The target was an AlpA family phage regulatory protein from Bradyrhizobium.

Target sequence: MIEASEHVEDELAKSASTKSGPRRMLNEAQVLAIVPVSPVTLWRMEKTGRFPRGSVITPNRKVWFEDEVIAWQNEINGRARGRPNHPSGSKS

Starting minibinder sequence: PPPGFKKINGGYSEEVQDEILDLAFEEFKKRFKEKGIPVDHEYEAKYLWLLIVEEFGKEYGLTDKETDRLFERLTRKAKKYIKSLQ

All structures and outcomes here were computed predictions, and none was measured in an experiment.

The first design changed the binder's K46 to arginine, K46R, and left predicted affinity about the same. Both side chains reached from helix 2 to form a salt bridge with the target's E28, suggesting that either positive group could serve. The starting sequence remained the parent, the best design so far and the base for the next change.

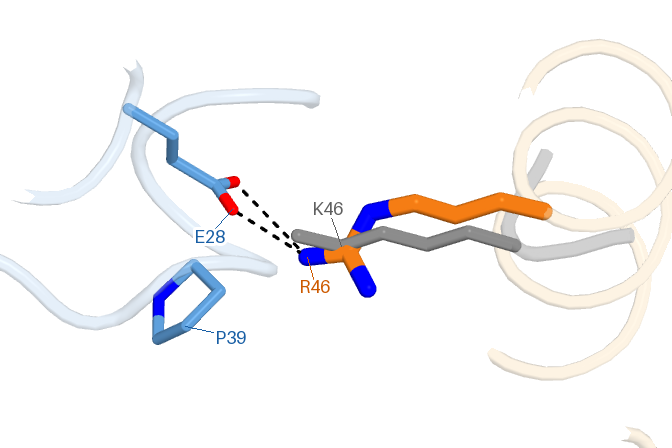
K46R near target E28 and P39, with the old side chain in gray, the new one in orange and target residues in blue. Only one of the repeated predictions is pictured each time, with dashes for its possible hydrogen bonds; the text follows the consensus of the predictions, so the two can differ.

L50I was predicted to bind more weakly. In the parent, this helix 2 leucine lay against target V40 and W43, whereas isoleucine kept only W43. The two are similarly hydrophobic, so the loss probably reflected shape, as isoleucine branches closer to the backbone.

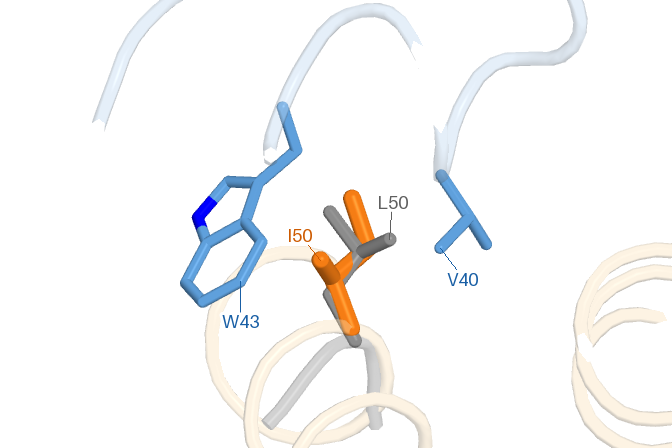
L50I beside target V40 and W43.

E54R, further along helix 2, gave a large predicted loss. The glutamate had rested against target W43 and R44 and formed a salt bridge with R44. The new design could not be placed reliably, but setting one positive charge beside another plausibly turned attraction into repulsion.

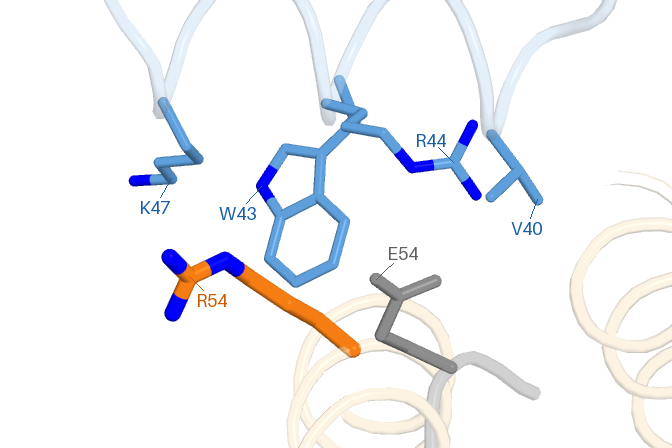
E54R with target V40, W43, R44 and K47.

With E54M, predicted affinity was lower than the parent's. Methionine offered a flexible nonpolar chain but no charge to pair with target R44. No dependable binding geometry emerged, so the missing salt bridge was only a likely explanation.

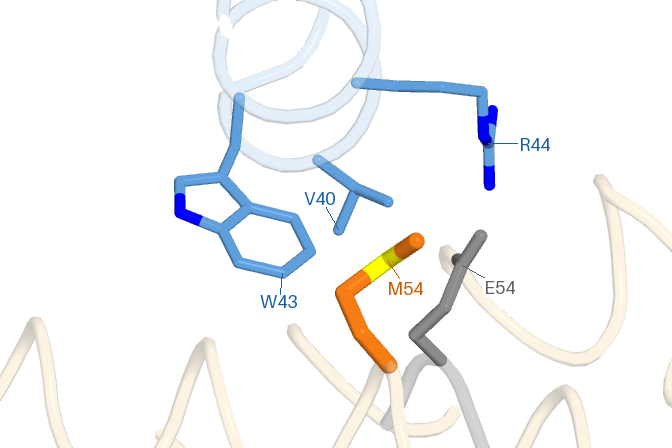
E54M with target V40, W43 and R44.

K46A was predicted to diminish binding greatly, and the arrangement of the complex became uncertain. Alanine had neither the reach nor the charge to pair with target E28. Together with the tolerated arginine, this suggested that the position needed a long, positive side chain.

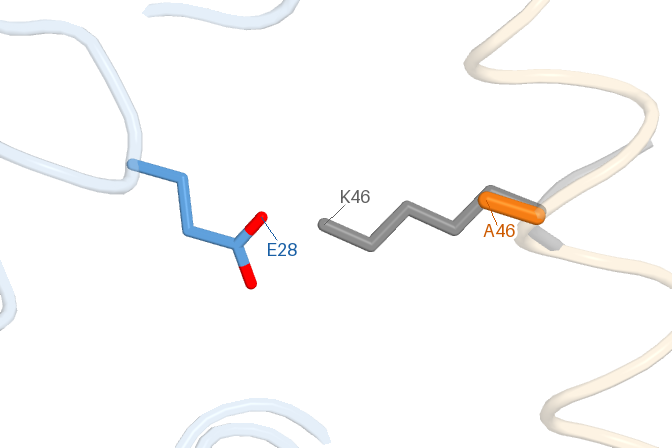
K46A laid onto the parent's pose, near target E28.

F71L, in helix 3, was predicted to bind worse. The phenylalanine ring had covered target P39 and V40. A smaller leucine may have covered that nonpolar patch less well, although the modelled complex was too uncertain to show its contacts.

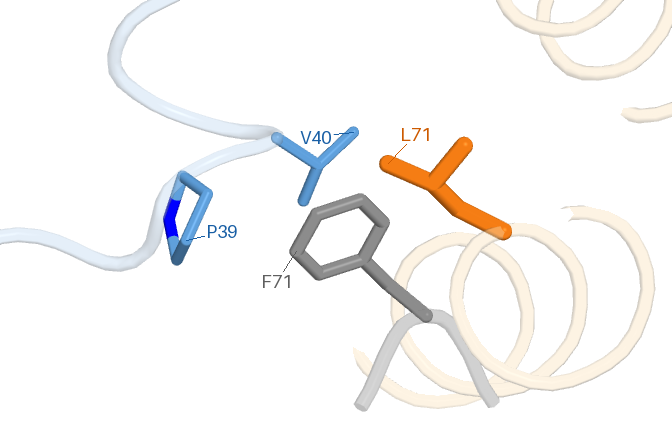
F71L next to target P39 and V40.

T67F also brought a predicted loss. The parent's threonine, on helix 3, only grazed target V40 and R44, and the new design had no trustworthy placement. One possibility was that the site had too little room for an aromatic ring.

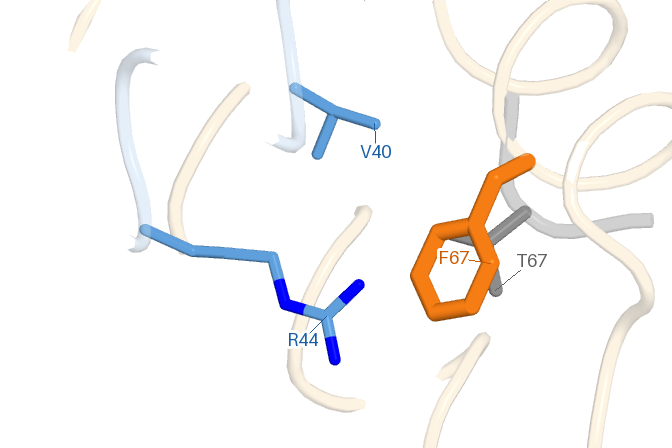
T67F near target V40 and R44.

Predicted affinity was far lower with K46F. Phenylalanine supplied bulk but could not replace the lysine's salt bridge to target E28, and the binder's position was left unresolved. Since both small and large neutral residues had fared badly here, charge appeared to be the important property.

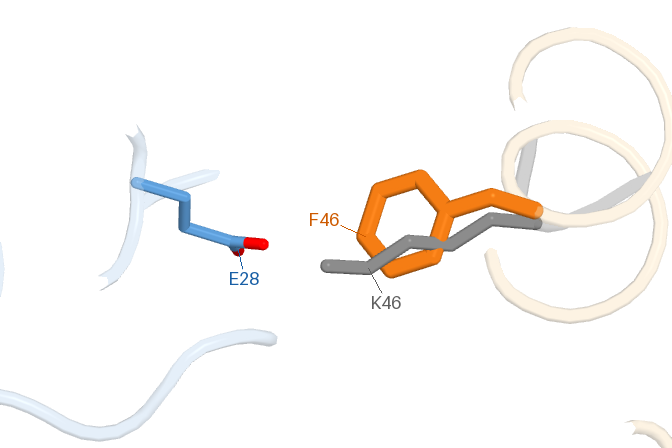
K46F superimposed on the parent's pose, with target E28.

E54F was predicted to bind much more weakly. A ring might in principle have stacked on target W43, but no reliable structure supported that. As with the earlier changes at this position, the negative partner for target R44 was gone, and a rigid ring may also have been hard to accommodate.

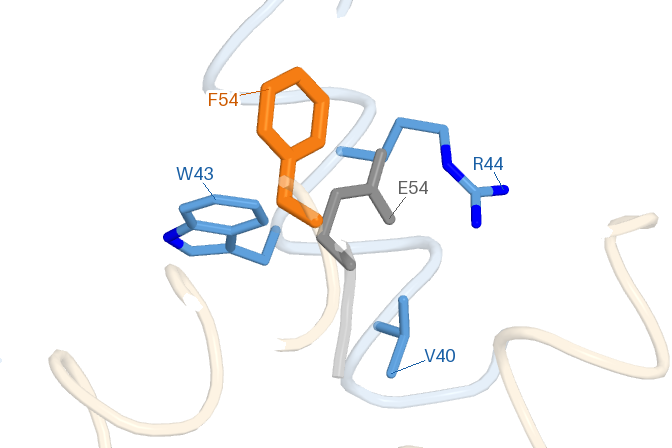
E54F alongside target V40, W43 and R44.

E42Y, near the start of helix 2, produced a large predicted gain. The glutamate had made a backbone hydrogen bond to target N60. Tyrosine kept it, packed against N60 and added a backbone-to-backbone hydrogen bond with target P59. Nearby, binder Y43 gained contact with target R61, while binder Y47 left target W43 to lie against V56 and hydrogen-bond to K62. The ring seemed to help seat this end of the helix on the target's loop and neighboring strands. This design became the parent.

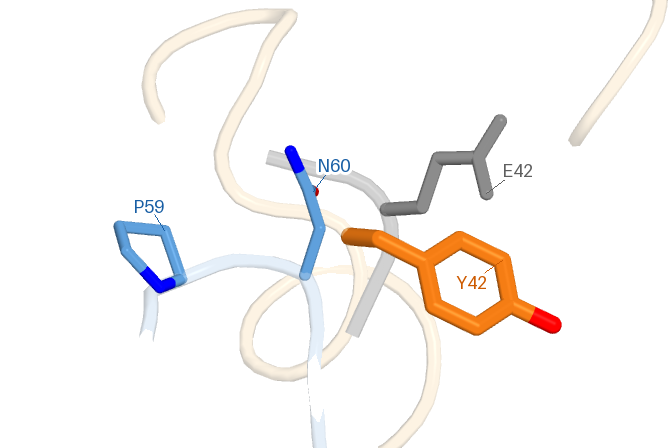
E42Y at target P59 and N60.

On the new parent, L50Y was predicted to bind far worse. Leucine had fitted against target V40 and W43, while the tyrosine design settled into no convincing arrangement. Its longer, hydroxyl-tipped side chain was probably too much for a site already sensitive to isoleucine.

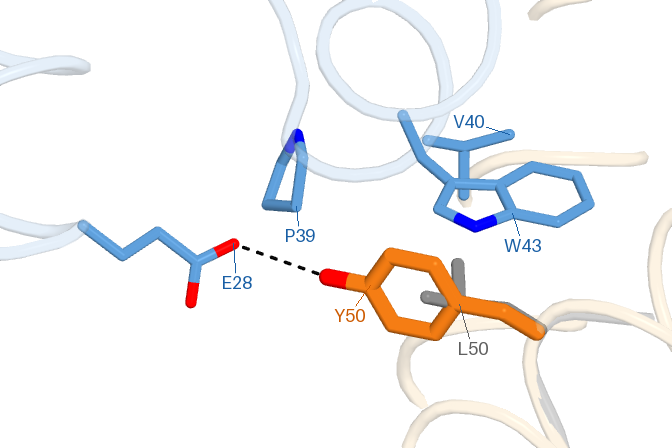
L50Y with target E28, P39, V40 and W43.

T67A caused a large predicted loss. Threonine and alanine both merely brushed target V40 and R44, so the local contacts did not explain it. Elsewhere, binder Y47 lost its contacts with target V56 and K62, including the hydrogen bond, and returned to W43. Threonine may have supported the binder's seating indirectly, in a way that neither alanine nor phenylalanine could.

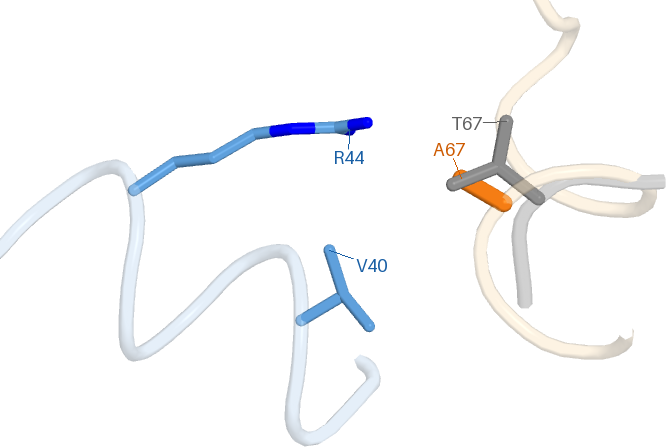
T67A near target V40 and R44.

Y42V lowered predicted affinity sharply. Valine still touched target N60, but the backbone hydrogen bonds to P59 and N60 disappeared, and binder Y47 exchanged its packing against target V56 and K62 for W43. Contact with N60 alone was apparently insufficient. Valine's branching near the main chain may have disturbed the geometry of those bonds.

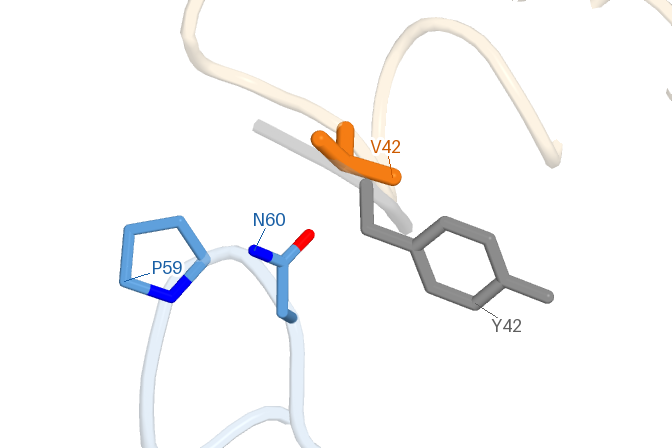
Y42V at target P59 and N60.

L51E, in helix 2, was predicted to bind more tightly. Leucine had scarcely reached target W43, whereas glutamate lay against it, and binder Y47 regained W43 without giving up V56 or K62. No new salt bridge appeared, so the benefit may have come from fuller packing around the tryptophan. The change was carried forward with E42Y.

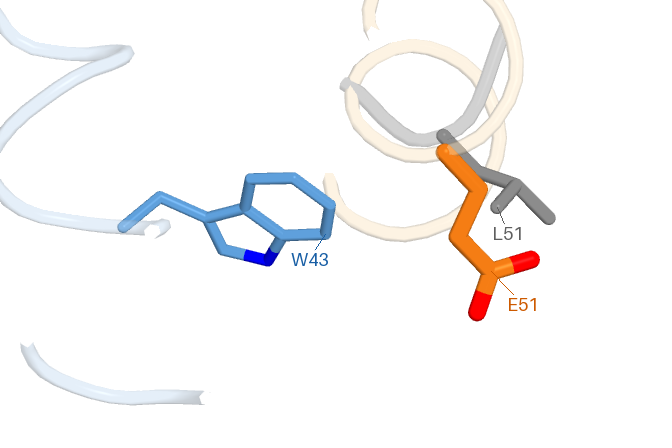
L51E beside target W43.

D40N made no appreciable difference to predicted binding. In this parent, the binder's loop aspartate made only glancing contact with target P59 and N60, and asparagine did the same. The negative charge seemed to matter little there, and the parent kept D40.

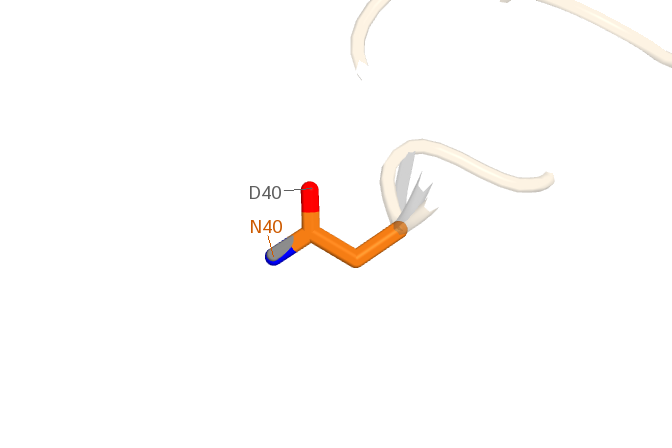
D40N, with no target residue close enough to be drawn.

F71M was predicted to diminish binding substantially. Phenylalanine had spanned target P39 and V40, but methionine held only V40, and binder E51 also lost its packing against target W43. Read with F71L, this suggested a preference for a broad aromatic face, which often sits well against a proline ring.

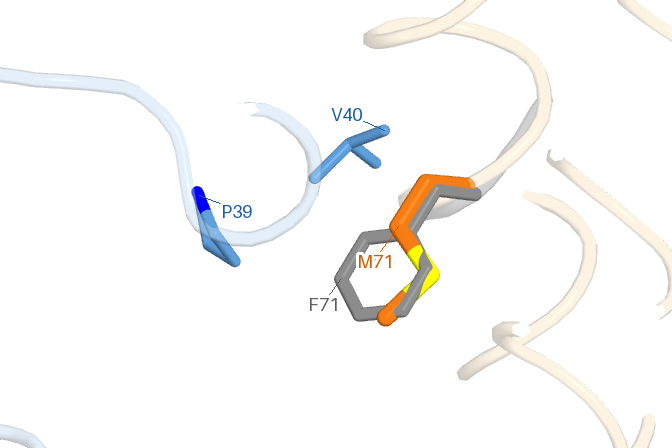
F71M next to target P39 and V40.

L50D led to a large predicted loss. It put a short, charged side chain where leucine had met the nonpolar surfaces of target V40 and W43. The complex could not be modelled with confidence, but lost packing and the cost of burying a carboxylate were plausible causes.

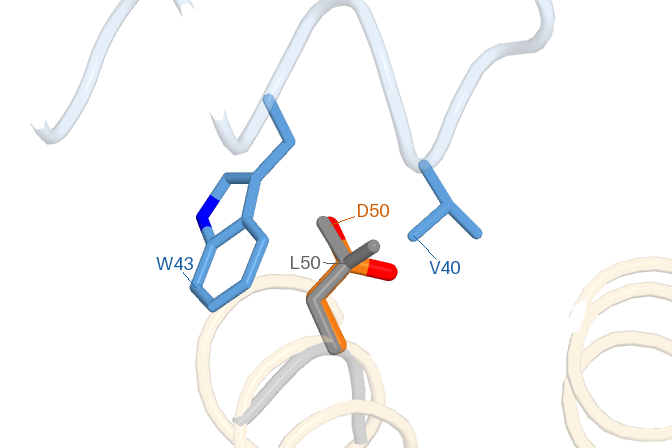
L50D overlaid on the parent's pose, with target V40 and W43.

W49R was predicted to boost binding. Neither residue at this helix 2 position touched the target consistently, so direct contacts did not account for the gain. Elsewhere, binder D40 recovered a backbone hydrogen bond to target N60 and binder Y43 gained a hydrogen bond to target E28, while binder E51 stopped packing against target W43. The effect was presumably indirect, perhaps a small shift in how the helix sat. This design became the parent.

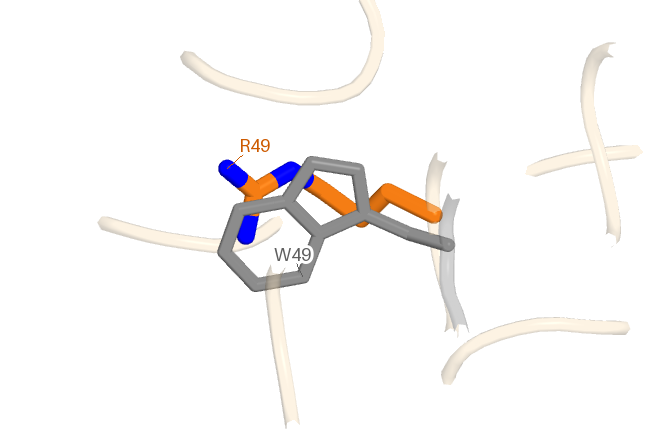
W49R, with no target residue near enough to appear.

With E54L, predicted affinity was much lower. Leucine packed against target V40 and W43 but gave up the glutamate's contact and salt bridge with R44. Binder E51 returned to target W43, and binder D40 lost its hydrogen bond to target N60. The added nonpolar contact apparently could not make up for the charge pair, consistent with every other replacement tried at E54.

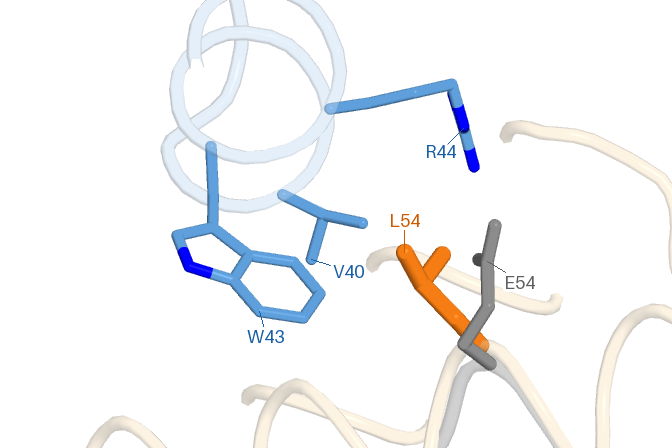
E54L with target V40, W43 and R44.

The best design overall carried E42Y, W49R and L51E. It was predicted to bind far more tightly than the starting minibinder, and its interface was modelled with confidence.

Final sequence: PPPGFKKINGGYSEEVQDEILDLAFEEFKKRFKEKGIPVDHYYEAKYLRLEIVEEFGKEYGLTDKETDRLFERLTRKAKKYIKSLQ

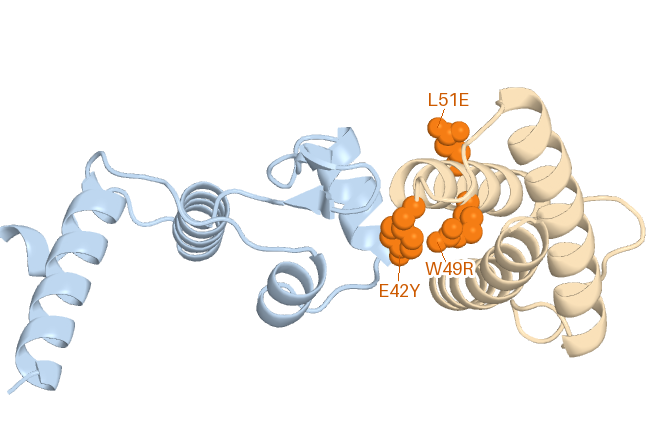
The whole final complex, with the target in pale blue, the binder in pale orange and side chains that differ from the start as orange spheres.

Overall, the predictions favored a binder with well-fitted nonpolar side chains over target P39, V40 and W43, flanked by complementary charges. On the binder, that meant leucine at 50 and phenylalanine at 71, a lysine or arginine at 46 for target E28, and glutamate at 54 for target R44. Binder D64 also paired with target R44, and binder D68 hydrogen-bonded to target S38, though neither was varied.

At the target's P59 and N60 loop, the predictions favored tyrosine at binder position 42, which combined packing with backbone hydrogen bonds. Binder Y43 and Y47, also never varied, extended the interface onto the target's strands around V56 and K62. Glutamate at binder position 51 and arginine at 49 each improved predicted binding, although neither held a steady target contact in the final model.

The changes to avoid in the binder were removing the charge at 46, removing or reversing it at 54, altering the shape or polarity of L50, and trading the rings at 42 or 71 for aliphatic side chains. T67 was also best kept: despite its faint contact with the target, both a smaller and a larger replacement lowered predicted affinity.